The target is a vinorine synthase-like protein from Fagaceae.

Target sequence: MNVEIISKEIIKPSSPTPHHLRNFKLSFLDQHAPLFNFPIIWFYDSKKSVDVEPFERFCMLKESLAETLTHFYPLAGTLINEEFSINCNDKGVDYIQARVLCKLSQAIHNPNGNDLIQLLPFEPNSCNEFGKEVLLAIQYNIFECGGVAIAVCISHKLADGVSAVNFVNACTTKNLNFNSGCNHY

Starting minibinder: LNKFADEVIMQPDDDDDDDDPNVRWYRVRLRFRDDDDDGRVRYRFLRLRIRTDGDGNVTVTEEEVTQ

The two are predicted to dock like this:
Amino acid sequence: MNVEIISKEIIKPSSPTPHHLRNFKLSFLDQHAPLFNFPIIWFYDSKKSVDVEPFERFCMLKESLAETLTHFYPLAGTLINEEFSINCNDKGVDYIQARVLCKLSQAIHNPNGNDLIQLLPFEPNSCNEFGKEVLLAIQYNIFECGGVAIAVCISHKLADGVSAVNFVNACTTKNLNFNSGCNHY
Amino acid sequence: LNKFADEVIMQPDDDDDDDDPNVRWYRVRLRFRDDDDDGRVRYRFLRLRIRTDGDGNVTVTEEEVTQ
């Protein structure tokens, strides 16, 4: 599978995080979570959304991401590992546009590990060094014929799988008319 | 039957027995959803071993596992 990075941006919450919320304490379970990232990939079929230009959908998701981060503001912060807390300083998250030089059906028919890791916004062996990297990265992968894979890598300190699903649902289903890739209906 | 994945969740495998700092293990759950019926889901489970050498070359080994 051949993935070409088109752009990398840092996206901040659309409204500044209030000063009184900037010291976010980790829960007991989060304090003991490993430092590794937690990758999730959702695949969306393009067949029902043909009236929106591919770049326009990427830009709409970017705007929705910025708004959603206002509510999930710790994700845009910096981990203070020795204090078991997040400085919610609005550092931002990575938002990456990628082009995949195959059809979505080719990638998802019988997925393999080597293809899956190429859709991720991080190098496979990276633990995202705390204090130097963002706590959340998103790679928006556009396939030939307009199929999409949204890859989310989130610090295990901040989210379990349910929280990651809630975050992506907030970005994608209410504001952007993605077909139900998470299949909640 | 629908054979296409719609969701992949990769969870770090927190196995301290692996001493190699250049290796990461993931447990992977792939969800396959049937378009035509009552929304039945089927799962595949993989265990991935991802090794990066000093030159940045990546080797991926996978094993299909049961839950």

Every structure and every effect on binding described here is a computational prediction, not a measurement.

We begin with F4L+R44T, which is predicted to destabilize the complex. In the starting design, binder Phe4 rests against target Ile108, and binder Arg44 hydrogen-bonds to target Asn110. Neither replacement keeps a steady contact, and the binder shifts. Either loss could be responsible, and the starting design remains our incumbent.

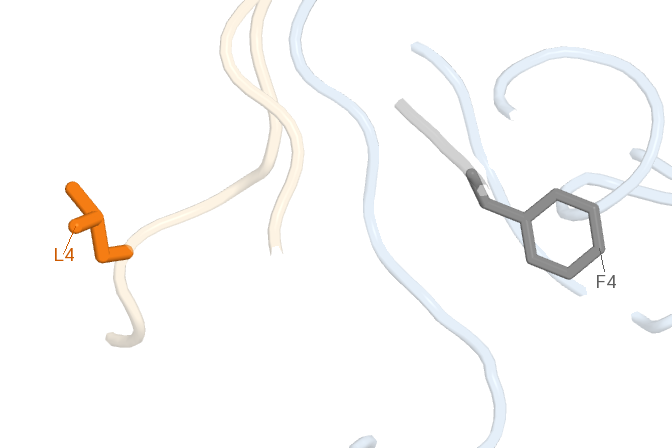
F4L, with the old binder overlaid on the new pose and no target residue near enough to draw; close-ups show old side chains in gray, new ones in orange and target residues in blue. Here and below, any dashes link polar atoms that lie close in one sampled model; the text counts only contacts that most of the models share.

A5V+M10R is predicted to destabilize the complex severely, and is dropped. Both positions lie on the binder's first strand, where Ala5 makes a backbone hydrogen bond to target Ile108, and Met10 makes one to target Pro39 while touching that proline and Leu120. The candidate has no reliable pose, so we can only infer that a charge suits this greasy spot poorly, or that branched valine fits badly at position 5.

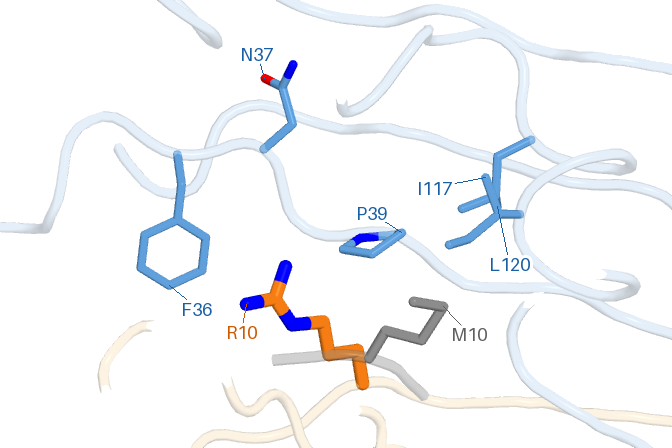
M10R, with target Pro39, Ile117 and Leu120.

With M10F+Q11W, the prediction is a more stable complex. Binder Phe10 keeps methionine's contacts and also reaches target Ile41, while Trp11 lies against target Phe38 as glutamine did. Binder Ile50 also picks up target Ile117. The phenyl ring plausibly fills the hydrophobic patch better, though tryptophan may contribute too. This becomes the incumbent.

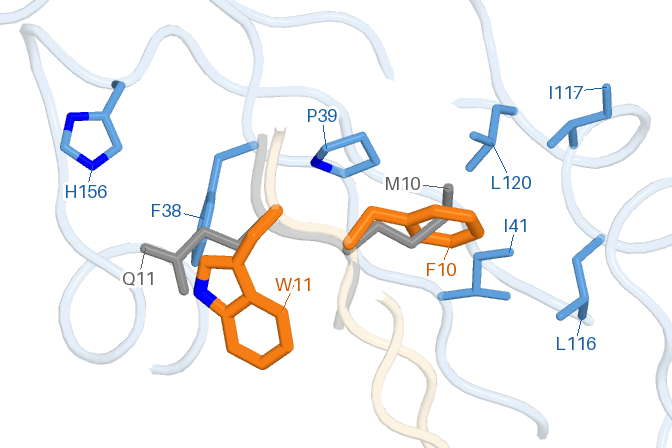
M10F+Q11W, with target Phe38, Pro39, Ile41 and Leu120.

K3R+R51Q leaves predicted stability about where it was. Binder Lys3 only grazes target His109, and arginine only grazes His109 and Ile108. Position 51, on the binder's third strand, has no steady contact either way. Little is at stake here, and the incumbent stays.

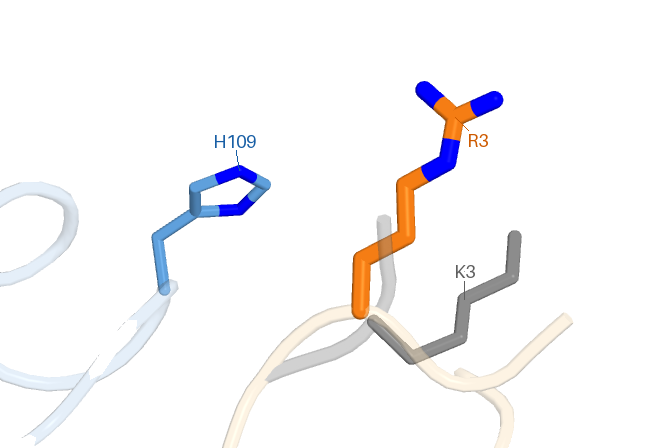
K3R, with target His109.

Next is F10M+L48I, predicted to destabilize the complex. Restoring methionine gives up target Ile41, and binder Ile48 only brushes the target's Gly113, where leucine sat snugly. Binder Ile50 also loses target Ile117. Despite gains elsewhere, this fits a preference for the ring at position 10, although Ile48 could share the blame. We keep the incumbent.

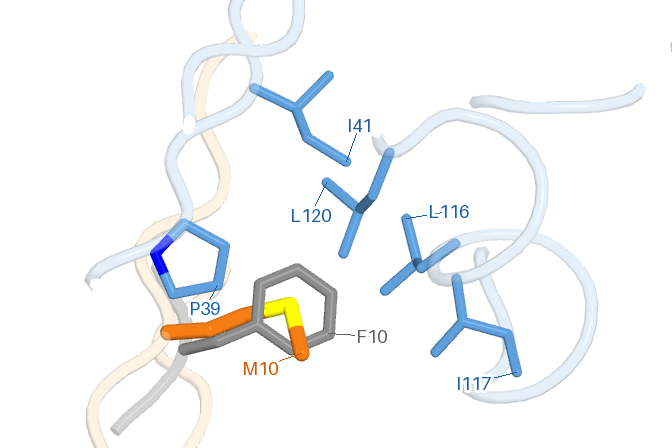
F10M, with target Pro39, Ile41 and Leu120.

F4S+V58R is predicted to stabilize the complex. Binder Ser4 still touches target Ile108, so that contact needs no large side chain. On the binder's fourth strand, Val58 lay against target Pro124, whereas arginine leans on the helical Ile117, presumably through its long aliphatic stem. Binder Arg24 also gains target Phe36. We cannot divide the credit, and both mutations enter the incumbent.

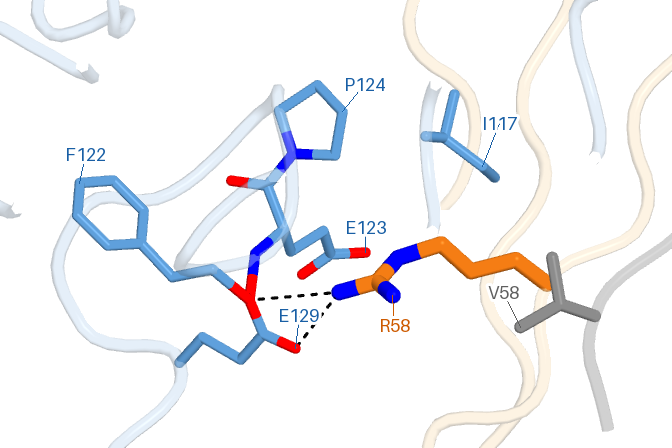
V58R, with target Ile117, Glu123 and Pro124.

For L1N+E7T, predicted stability hardly moves. Binder position 1 has no steady contact before or after. Binder Glu7 packs against target Trp42 and hydrogen-bonds to it, while the shorter threonine only skims the area. That bond may be dispensable, or offset by a new one from binder Ser4 to target His109. The incumbent holds.

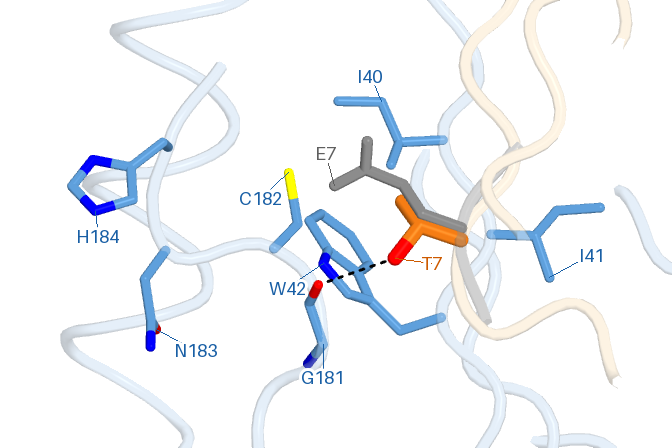
E7T, with target Ile40, Ile41 and Trp42.

E7M+R44H is predicted neither to stabilize nor to destabilize the complex appreciably, and is not kept. Binder Met7 trades the hydrogen bond for nonpolar contact with target Ile40 and Trp42, apparently a fair exchange. Binder Arg44 by now only grazes target Asn110 and Pro111, so little is lost when histidine makes no steady contact.

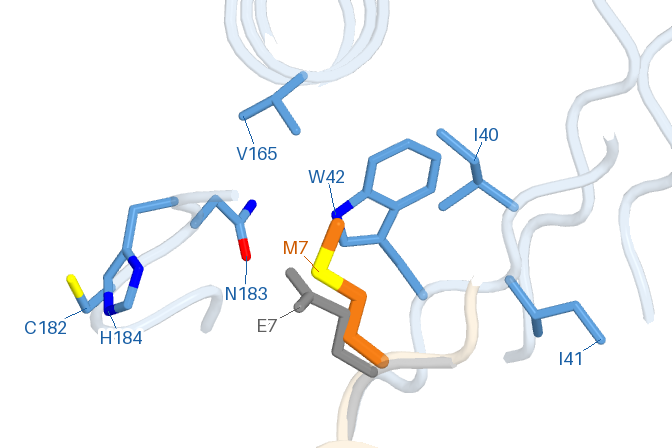
E7M, with target Ile40 and Trp42.

V8L+L48M brings a large predicted destabilization and is rejected. Binder Leu8 retains valine's backbone bond to target Ile41 and its contact with Leu116, and adds packing against Ile41 and Phe43. Binder Met48 meets target Gly113, as leucine did. These contacts do not explain the drop, though crowding by the larger residue at position 8 is one possibility.

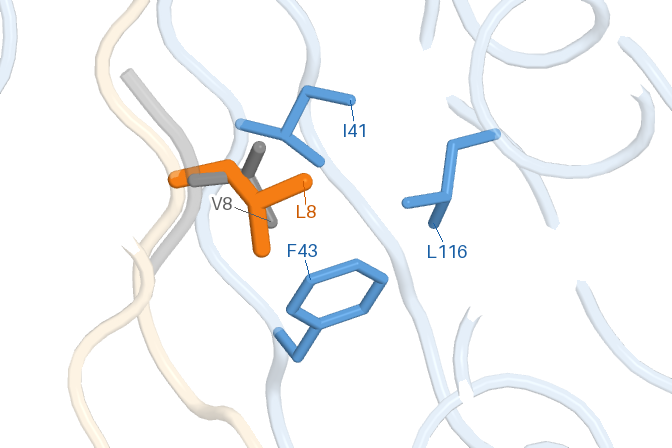
V8L, with target Ile41, Phe43 and Leu116.

R31I+R58H is predicted to make the complex less stable, so the incumbent stands. Binder Arg31, on the second strand, brushes target Cys182 and Asn183, while isoleucine has no steady partner. Binder His58 still touches target Ile117. The pose shifts, however, and binder Ser4 and Ala5 both lose target Ile108, backbone bond included. That release may be the real cost.

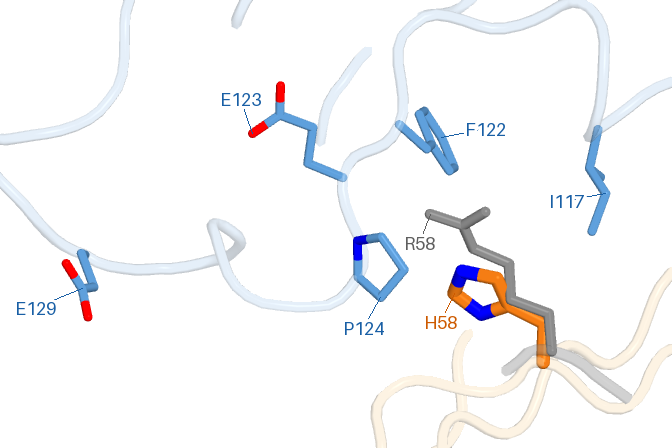
R58H, with target Ile117, Glu123 and Pro124.

Now take A5L+Y26W, whose predicted effect on stability is roughly neutral. Binder Leu5 keeps its hold on target Ile108 and adds Phe43 and Pro111. Binder Trp26 extends tyrosine's contact with target Pro39 to Phe122. Meanwhile binder Leu30 loses target Pro111, and Val60 loses Gly113, so the extra bulk seems to redistribute packing without improving it. Neither mutation is retained.

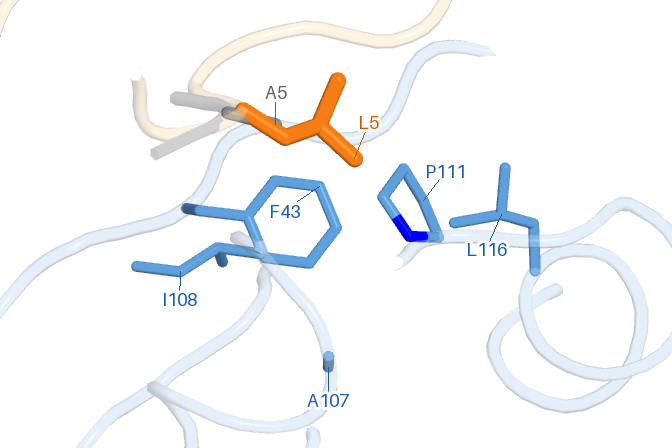
A5L, with target Phe43, Ile108 and Pro111.

Destabilization is the prediction for L48S+T52Y. On the binder's third strand, Ser48 gives up leucine's contact with target Gly113. Binder Tyr52 hydrogen-bonds to target Glu123, where threonine had no steady contact, and binder Arg58 forms a salt bridge to the same glutamate. These polar gains apparently fail to repay the lost packing, which includes binder Tyr26 against target Pro39. We set this candidate aside.

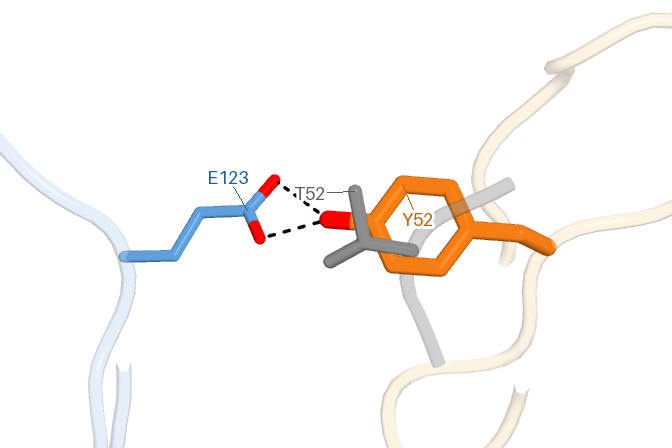
T52Y, with target Glu123.

F10L+N22S is predicted to destabilize the complex and is discarded. Binder Leu10 keeps the backbone bond and packing with target Pro39, but loses Ile41 and Leu120. Binder loop position 22 has no steady contact as asparagine or serine. The likeliest reading is that leucine is hydrophobic enough but lacks phenylalanine's reach.

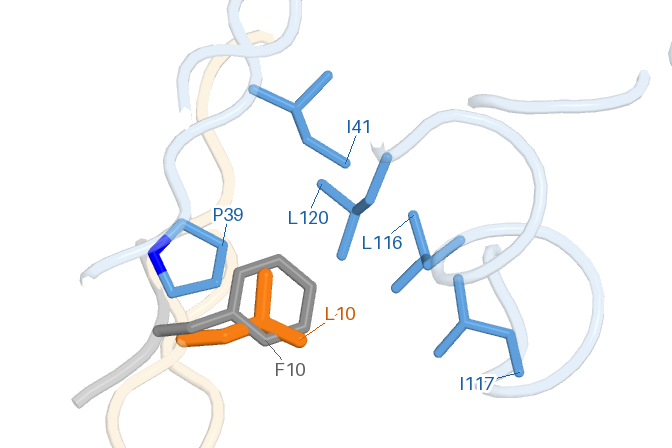
F10L, with target Pro39, Ile41 and Leu120.

With R58Q+E62N, predicted stability falls. Binder Gln58 scarcely reaches target Ile117, which arginine packed against. Binder Glu62 touched target Asn112 and hydrogen-bonded to the backbone of Gly113, whereas asparagine merely rests against that glycine. Shortening both side chains probably loosens the fourth strand's grip on the helix, and the incumbent is unchanged.

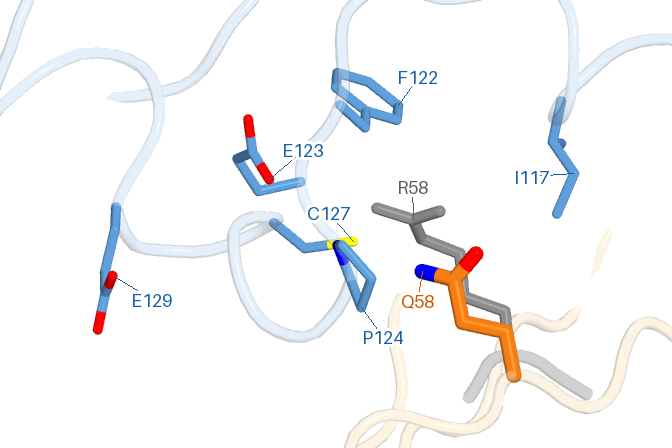
R58Q, with target Ile117, Glu123 and Pro124.

N2T+E7Q makes no clear difference to the predicted stability of the complex. Binder Thr2 settles against target His109, which asparagine only brushed. Binder Gln7 loses glutamate's hydrogen bond to target Trp42 and touches it only lightly. Position 7 again looks tolerant, and we stay with the incumbent.

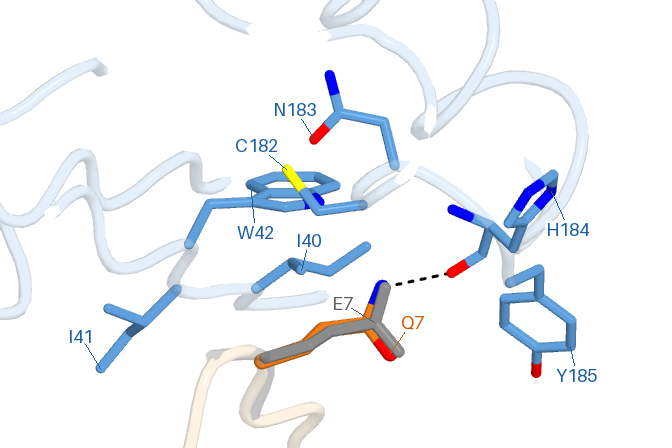
E7Q, with target Ile40, Ile41 and Trp42.

R31Y+I50W is predicted to destabilize the complex strongly, and is not carried forward. Binder Tyr31 loses arginine's light touch on target Cys182 and Asn183. Binder Trp50 keeps isoleucine's contact with target Ile117 and spreads onto Leu120, Glu123 and Pro124. Yet the pose shifts, and binder Ser4 and Ala5 let go of target Ile108. The indole may pry the binder out of position, but the earlier candidate lacking Arg31 suffered the same release, so either mutation could be the cause.

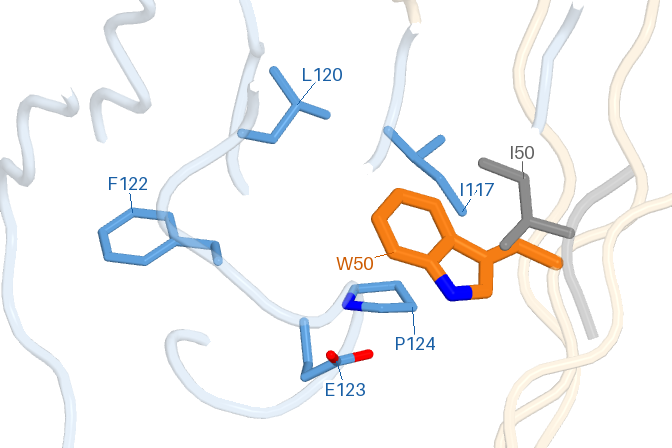
I50W, with target Ile117, Leu120, Glu123 and Pro124.

The best design overall therefore carries F4S+M10F+Q11W+V58R. It is predicted to form a far more stable complex than the starting design, and its interface is modelled with confidence.

Final sequence: LNKSADEVIFWPDDDDDDDDPNVRWYRVRLRFRDDDDDGRVRYRFLRLRIRTDGDGNRTVTEEEVTQ

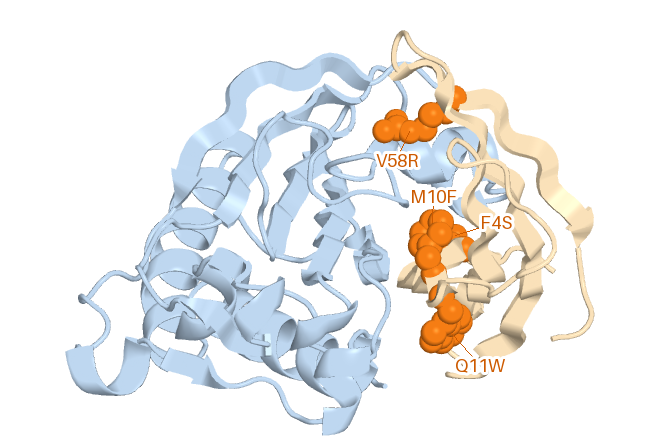
The whole final complex, with the target in pale blue, the binder in pale orange and the side chains that differ from the start as orange spheres.

So what does this target want? The predictions favor a binder strand running along its own, with backbone bonds from binder positions 6, 8 and 10 to target Phe43, Ile41 and Pro39, and from position 5 to Ile108. The clearest side-chain preference is for phenylalanine at binder position 10, spanning target Pro39, Ile41 and Leu120. Beside it, binder Trp11 meets target Phe38, and Val8 meets Leu116.

Against the target helix bearing Gly113 and Ile117, the predictions favor moderately sized aliphatic residues, namely binder Leu48, Ile50 and Val60, along with the long side chains of Arg58 and Glu62. Binder position 4 can be small, and position 7 accepts polar or nonpolar residues.

Because mutations came in pairs, the warnings are inferences. The predictions argue against a charge or a smaller side chain at binder position 10, extra bulk at 8 or 50, replacing Leu48 or Arg31, and shortening 58 and 62. They also suggest that added contacts are worth little if the binder slips away from target Ile108.